Mutating a nanobody against a Fido domain protein

Much of this site is helical surface on which leucine, methionine and tyrosine side chains lie among acids and arginines. A binder has to cover the nonpolar patches without leaving the neighboring charges stripped of water and unpaired. The target was a Fido domain-containing protein from Methanothrix thermoacetophila, and the binder was a nanobody, numbered here sequentially along its chain. All structures and binding effects were computed, not measured, and may be mistaken.

Target sequence: MTRYKITAEMIIEIHDLLGPDLEIQGIRDKGTLDYLVERINKERDVFKRAAWALYLADQHPFWDGQKRTAFYLADMILRADGSTYMKSKIRSYRC

Starting nanobody: QVQLAETGGGLVQPGGARTLSCAASESSRPISVMGWYRQAPGKPRELVAEILRAGFTIYGDSLKGRFTISRDNAANTVNLQMNNLAPEDTALYYCNAKLFGRDGDEEYWGQGTQVTVSS

Predicted complex (target, then binder):
């Protein structure tokens, strides 16, 4: 199994791409973001990696937009593994 | 609405290489993510690669490092370089574009370009 590495910069870009709808932008807690990146990259099981990505929504590393960021990241992890994840929800996802 | 036009498909010998290209029509919003998916007969569509606007890339695990994605944001194009092709890579390859926005996210698909690796 080949796992790609996720970086804080990638997660920040995902969050920034969602930014037009955000009331308050930017990082609230960089240390929490770095910790989540470390946990995701250490996990071997793809579903557990996706679960760590979803945990971002509860940890609030950004001022706003955590939920949308978390769901996109989790979906990206699953798609990279070849796992099918709720593709139709991308069109209707809201923060 | 974004329209996607794929080129570069065709017949290729095992071990060969091929570049797929996709051009997106002009959009009032930047295209957030561009990528490639593929679907072989009887199989679900799977991610091949995607690339975010700043250049971060994601590859499907099944590719074994043989494929490289790149994009030109000014031209709204995405390319997929495929190396060391095998019969298992035979599929219809679809360009995909995602736009994130204030009224929700939008996703667009091309009609696909066939890549056939002869055994």
């Amino acid at each position: 199994m080949t796992r790609y590495k996720i970086t804080a910069e990638m997660i920040i870009e995902i969050h920034d791409l969602l930014g037009p709808d955000l009331e308050i932008q930017g990082i609230r807690d960089k240390g929490t973001l770095d910790y989540l990146v470390e946990r995701i990259n250490k996990e071997r099981d793809v579903f557990k990696r996706a679960a760590w990505a979803l945990y971002l929504a509860d940890q609030h590393p950004f001022w706003d937009g955590q939920k949308r960021t978390a769901f996109y990241l989790a979906d990206m992890i699953l798609r990279a593994d070849g796992s099918t994840y709720m593709k139709s929800k991308i069109r209707s996802y809201r923060c | 609405q974004v329209q996607l036009a794929e080129t570069g498909g065709g017949l290729v010998q095992p071990g060969g290489a091929r570049t797929l290209s996709c051009a997106a029509s002009e959009s009032s919003r930047p295209i957030s993510v561009m990528g490639w998916y593929r679907q072989a007969p009887g199989k679900p569509r799977e991610l091949v690669a995607e690339i975010l606007r700043a250049g971060f890339t994601i590859y499907g695990d099944s590719l074994k490092g043989r494929f490289t994605i790149s994009r030109d944001n000014a031209a709204n194009t995405v390319n997929l370089q495929m190396n060391n092709l095998a019969p298992e890579d035979t599929a219809l390859y679809y360009c995909n574009a995602k736009l994130f926005g204030r009224d929700g996210d939008e996703e667009y698909w091309g009609q696909g370009t066939q890549v056939t690796v002869s055994s």

In the starting model, the nanobody's CDR2 loop lay against the target's Glu13 and its neighbors, while CDR3 reached the target's Leu17, Leu18, Arg68 and Tyr72. Framework residues met the target around Arg79. Each round was built on the best design so far and compared with it.

Round 1 changed leucine 52 to tryptophan, isoleucine 58 to serine, tyrosine 59 to leucine and arginine 102 to tyrosine. The set was predicted to be deleterious. The nanobody's Leu52 had rested against the target's Glu13 and Leu17, and Ile58 against Tyr4 and Met76. Arg102 had made a backbone hydrogen bond with the target's Asp21, while Tyr59 only grazed the surface. The variant could not be placed reliably. Extra bulk at 52 or lost nonpolar surface at 58 might have contributed, but the effects could not be separated.

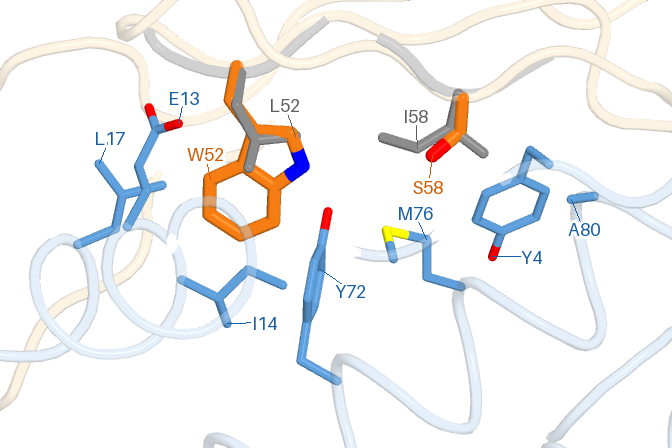
Leucine 52 to tryptophan and isoleucine 58 to serine, overlaid on the earlier pose near the target's Tyr4, Glu13, Leu17 and Met76, with old side chains gray, new ones orange and target residues blue. In every panel, a dashed line is a polar contact in that particular model; the description keeps to bonds found in a majority of the models.

In round 2, phenylalanine 100 to asparagine was predicted to be deleterious. The CDR3 ring had covered the target's Leu17, Leu18 and Tyr72, and without it no dependable pose emerged. A small polar amide is probably a poor cover for two leucines and an aromatic ring.

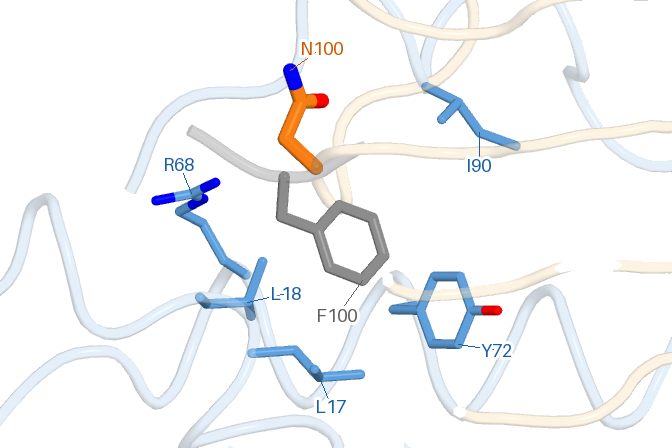
Phenylalanine 100 to asparagine, overlaid on the earlier pose beside the target's Leu17, Leu18 and Tyr72.

Round 3 tested leucine 52 to tyrosine alone, which was predicted to be strongly deleterious. The complex became uncertain, so there were no new contacts to read. The space beside the target's Glu13 and Leu17 seemed to suit leucine's shape, and a longer, rigid ring with a hydroxyl may not have fitted.

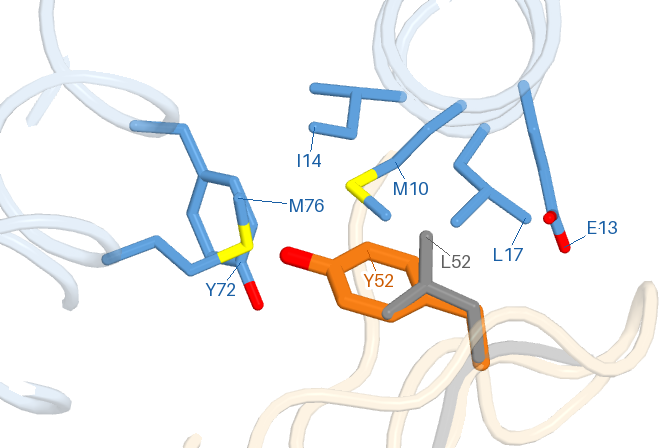
Leucine 52 to tyrosine, overlaid on the earlier pose near the target's Glu13, Ile14 and Leu17.

Round 4 combined leucine 52 to isoleucine, arginine 53 to glutamine, tyrosine 59 to phenylalanine and arginine 102 to lysine, and the prediction was deleterious. The nanobody's Arg53 and Tyr59 had been marginal at the interface, whereas Leu52 and Arg102 had made definite contacts. No trustworthy pose remained. Isoleucine branches closer to the backbone than leucine, so even this mild exchange could have disturbed the fit against the target's Leu17, though any of the mutations might have been responsible.

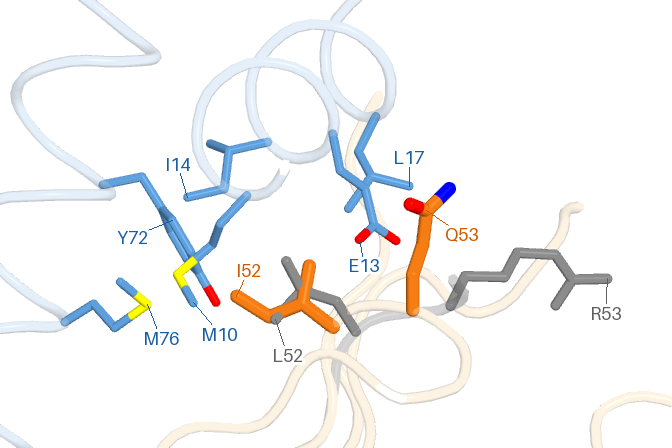
Leucine 52 to isoleucine and arginine 53 to glutamine, overlaid on the earlier pose by the target's Glu13 and Leu17.

In round 5, isoleucine 58 to valine together with glutamate 107 to phenylalanine was predicted to be beneficial. Valine kept the nonpolar contact with the target's Tyr4 and Met76. In CDR3, Glu107 had hardly reached the target's Arg91, but the new ring lay against it, as aromatic rings often do with arginine. The nanobody's Tyr37 stopped packing against the target's Arg79. The Arg91 contact was a plausible source of the gain, although neither mutation was tested alone. Both were carried forward.

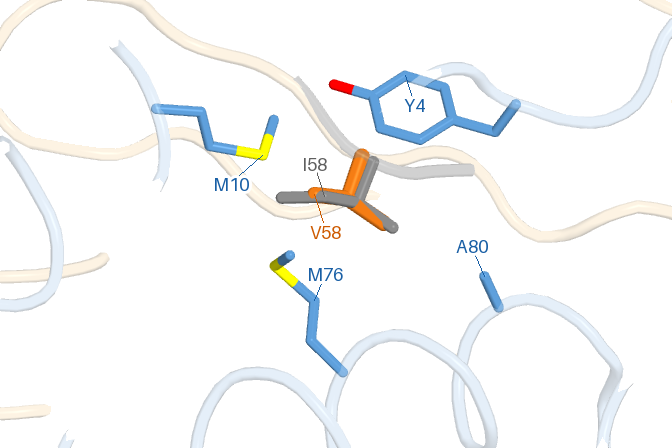
Isoleucine 58 to valine, with the target's Tyr4, Met10, Met76 and Ala80.

Round 6 paired tyrosine 59 to valine with glycine 104 to arginine. This was predicted to be strongly deleterious, and the binding mode was left undefined. The nanobody's Tyr59 had only brushed the target's Ala80, and Gly104 had no consistent partner, so lost contacts did not explain the result. Glycine permits backbone angles that other residues resist, and CDR3 may have relied on that freedom.

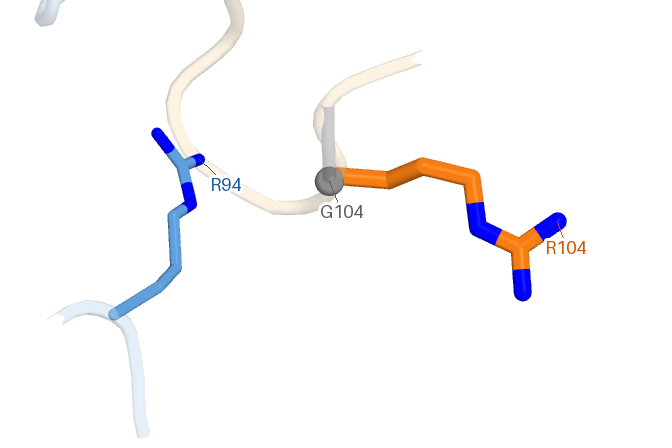
Glycine 104 to arginine, overlaid on the earlier pose with the target's Arg94.

Glutamate 50 to aspartate and glycine 104 to tyrosine, in round 7, were also predicted to be strongly deleterious. The nanobody's Glu50 had formed a hydrogen bond with the target's Tyr72 and a salt bridge with Arg79. Aspartate keeps the charge but is one carbon shorter, and may have fallen short of these partners. However, the variant had no reliable pose, and replacing Gly104 again offered a competing explanation.

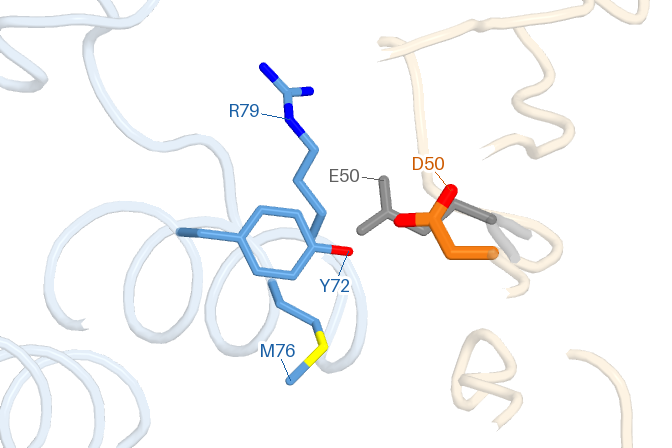
Glutamate 50 to aspartate, with the target's Tyr72, Met76 and Arg79.

Round 8 changed alanine 54 to arginine, with a strongly deleterious predicted effect. The nanobody's Ala54 had sat against the target's Glu13 and made a backbone hydrogen bond to it. A positive side chain beside an acid looks reasonable, yet this variant found no convincing placement. The contacts did not reveal why.

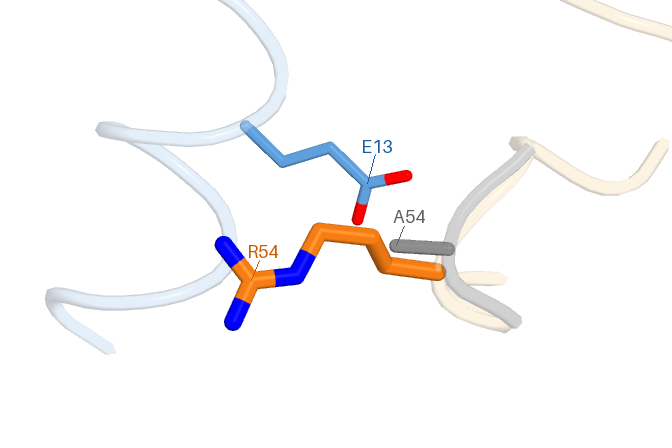
Alanine 54 to arginine, beside the target's Glu13.

In round 9, phenylalanine 56 to asparagine was predicted to be beneficial. The CDR2 ring had spread across the target's Glu9, Met10 and Glu13. Asparagine kept the Met10 contact and hydrogen-bonded to Glu13. The pose shifted, giving the nanobody's Arg53 a backbone hydrogen bond to Glu13 and bringing Val58 against Met10. An amide that can donate a hydrogen bond probably suited this acidic spot better than a large nonpolar ring did. Asn56 joined the best design so far.

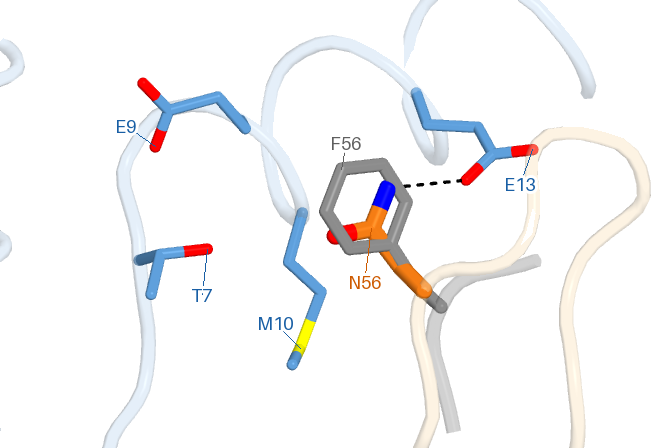
Phenylalanine 56 to asparagine, among the target's Thr7, Glu9, Met10 and Glu13.

Round 10 introduced serine 32 to arginine, asparagine 56 to valine, valine 58 to aspartate and glycine 101 to tyrosine. Together they were predicted to be strongly deleterious, and the pose became unreliable. Valine could not reproduce Asn56's side-chain hydrogen bond to the target's Glu13. Aspartate put a charge where Val58 had met the target's Met10 and Met76, and arginine added bulk where Ser32 had touched Leu17. Gly101 had lacked a steady partner. Several causes were plausible, and none was isolated.

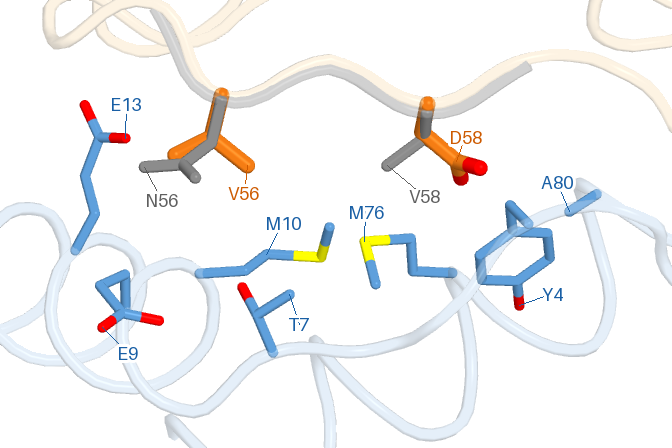
Asparagine 56 to valine and valine 58 to aspartate, overlaid on the earlier pose near the target's Met10, Glu13 and Met76.

For round 11, the mutations were alanine 54 to isoleucine, tyrosine 59 to asparagine, glycine 101 to alanine and phenylalanine 107 to histidine. The prediction was strongly deleterious, again without a credible complex. Of these nanobody residues, only Ala54 had been firmly engaged, with the target's Glu13, and Phe107 no longer held a steady contact. Branching next to the backbone at 54 might have strained the loop, but that remained a guess.

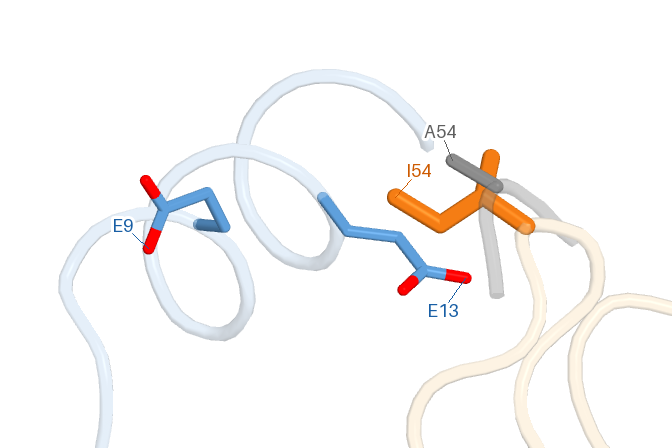
Alanine 54 to isoleucine, near the target's Glu9 and Glu13.

Round 12, lysine 98 to alanine with arginine 102 to asparagine, was predicted to be neutral. Alanine removed a positive charge close to the target's Arg79 and only skimmed Arg91. Asn102 stayed against the target's Asp21, as Arg102 had, and added a hydrogen bond to it. These apparent improvements brought no net gain, perhaps because they were offset by losing a positive charge beside Asp21. Neither mutation was kept.

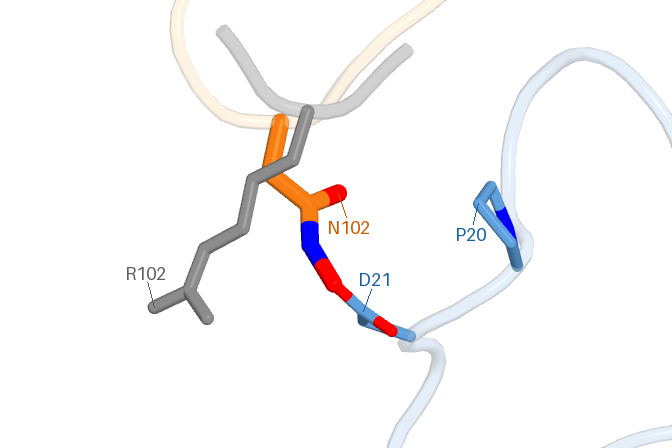
Arginine 102 to asparagine, with the target's Pro20 and Asp21.

Round 13 brought together alanine 54 to arginine, threonine 57 to serine, tyrosine 59 to valine and glycine 101 to serine. The combination was predicted to be beneficial, and all four were carried forward. Arg54 preserved alanine's contacts with the target's Glu13 and added a salt bridge to Asp16. Thr57 had scarcely met the target's Met10, whereas Ser57 hydrogen-bonded to Tyr4 through both backbone and side chain. Val59 and Ser101 touched the target only lightly. Elsewhere, the nanobody's Lys98 gained a hydrogen bond to Tyr72, while Val58 lost its contact with Met10 and Arg102 came away from Asp21.

The new polar bonds could explain the gain, but no single mutation could be credited. Arg54 alone had been predicted to be strongly deleterious in round 8, as had Val59 alongside Arg104 in round 6. Context evidently mattered: the shifted pose that came with Asn56, or the accompanying mutations, may have let the arginine reach the target's Asp16.

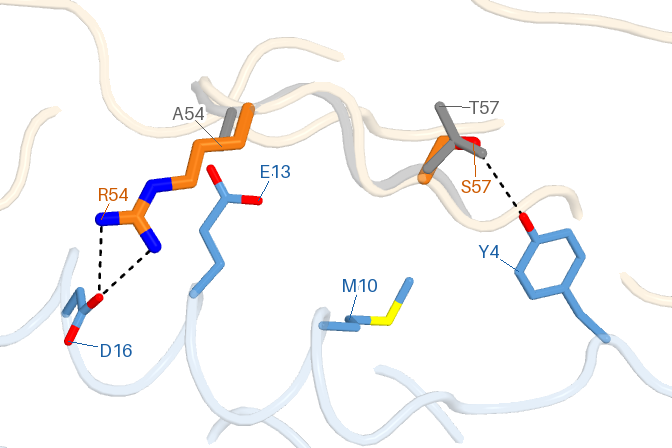
Alanine 54 to arginine and threonine 57 to serine, with the target's Tyr4, Met10, Glu13 and Asp16.

In round 14, leucine 52 to valine, arginine 53 to lysine, glycine 55 to aspartate and phenylalanine 107 to tyrosine were predicted to be strongly deleterious. No well-defined pose was obtained. Valine shortened a side chain that had reached the target's Glu13 and Leu17, and aspartate placed an acid where Gly55 had grazed Glu13. Either could have hurt. The nanobody's Arg53 had also contacted Glu13 and Leu17, while Phe107 had only brushed the target's Ile90.

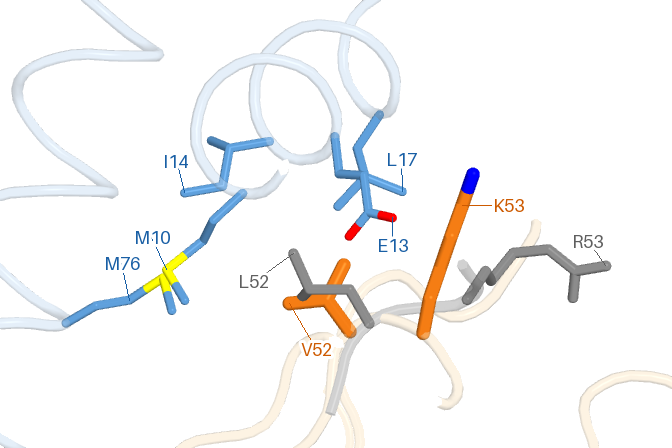
Leucine 52 to valine and arginine 53 to lysine, overlaid on the earlier pose near the target's Glu13 and Leu17.

Round 15 isolated arginine 53 to lysine, which was predicted to be neutral and was not retained. Lysine made the same backbone hydrogen bond to the target's Glu13 and the same contact with Leu17. Neither interaction seemed to need arginine's guanidinium group, which suggested that the loss in round 14 involved the other mutations.

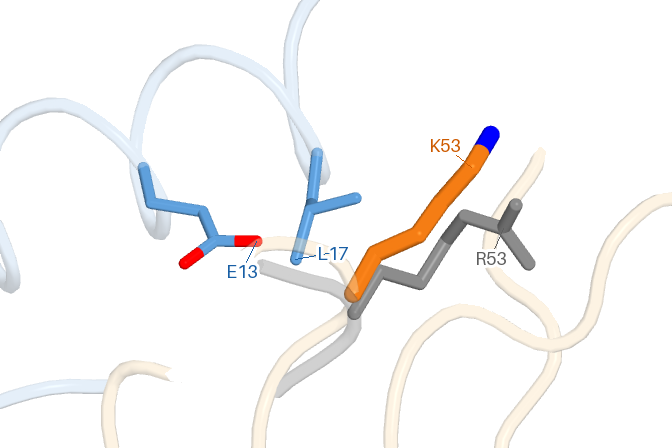
Arginine 53 to lysine, with the target's Glu13 and Leu17.

A neutral effect was likewise predicted for round 16, serine 28 to aspartate with serine 32 to alanine. Nanobody position 28 had no lasting contact in either form, and Ala32 met the target's Leu17 just as serine had. The hydroxyl at 32 therefore appeared dispensable. The best design so far stayed unchanged.

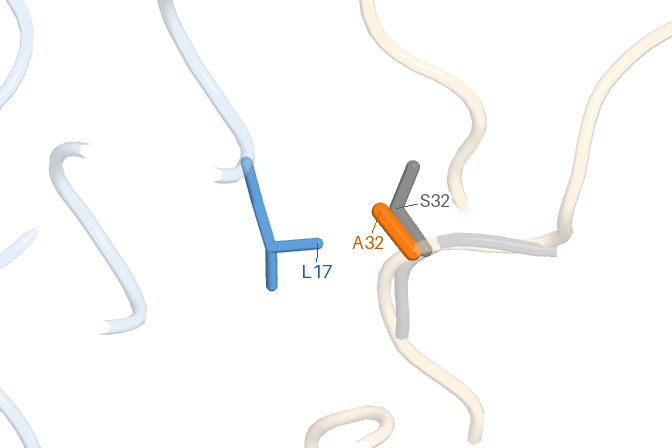
Serine 32 to alanine, beside the target's Leu17.

Round 17 changed leucine 52 to valine, serine 57 to asparagine, phenylalanine 100 to leucine and aspartate 105 to tyrosine, and was predicted to be deleterious. The nanobody adopted a different pose. Val52 lay against the target's Glu9 instead of Glu13 and Leu17, Asn57 lost the bonds to Tyr4, and Leu100 only skimmed the area around Leu17 and Tyr72. Tyr105 gave up the salt bridge to the target's Arg68, settling against Tyr72, Asp75, Met76, Arg79 and Ile90 and hydrogen-bonding to Asp75. One well-embedded residue apparently could not make up for the contacts lost elsewhere.

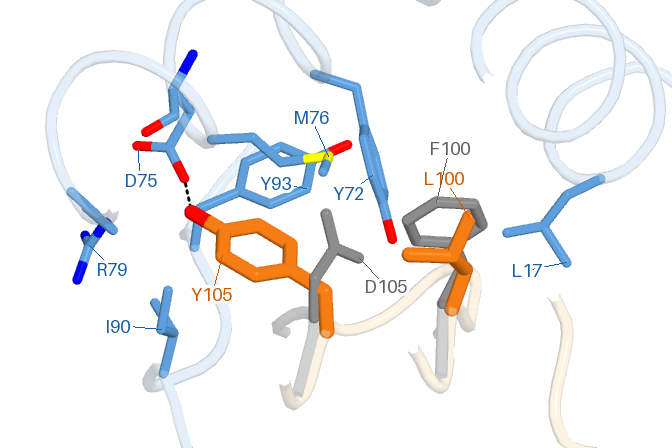
Aspartate 105 to tyrosine and phenylalanine 100 to leucine, with the old binder overlaid on the new pose near the target's Leu17, Tyr72, Asp75 and Arg79.

The best design overall came from round 13. It carried Arg54, Asn56, Ser57, Val58, Val59, Ser101 and Phe107, had a confidently modelled interface, and was predicted to be a large improvement on the start.

Final nanobody: QVQLAETGGGLVQPGGARTLSCAASESSRPISVMGWYRQAPGKPRELVAEILRRGNSVVGDSLKGRFTISRDNAANTVNLQMNNLAPEDTALYYCNAKLFSRDGDEFYWGQGTQVTVSS

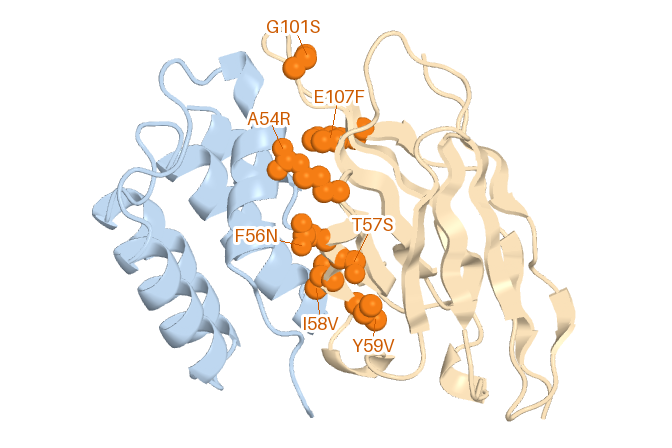
The whole final complex, with the target pale blue, the nanobody pale orange and side chains that differ from the start as orange spheres.

The predictions favored nonpolar cover for the target's Leu17, Leu18 and Tyr72, supplied by the nanobody's Leu52 and Phe100, and a compact nonpolar residue at 58 against the target's Tyr4 and Met76. Around these they favored polar partners: Asn56 and the backbone at 53 and 54 for the target's Glu13, Ser57 for Tyr4, and, in the right surroundings, Arg54 for Asp16. The target's basic residues were met by nanobody acids, Arg79 by Glu50, Arg68 by Asp105 and Arg3 by Asp61, although these pairs were never tested singly.

Lysine at nanobody position 53 and alanine at 32 appeared tolerable. The clearest things to avoid were tyrosine at 52, asparagine at 100 and a return to phenylalanine at 56. Every variant that replaced Leu52 or Gly104, shortened Glu50 or made position 58 polar was predicted to be deleterious, but most carried other mutations too, so those cautions were less certain.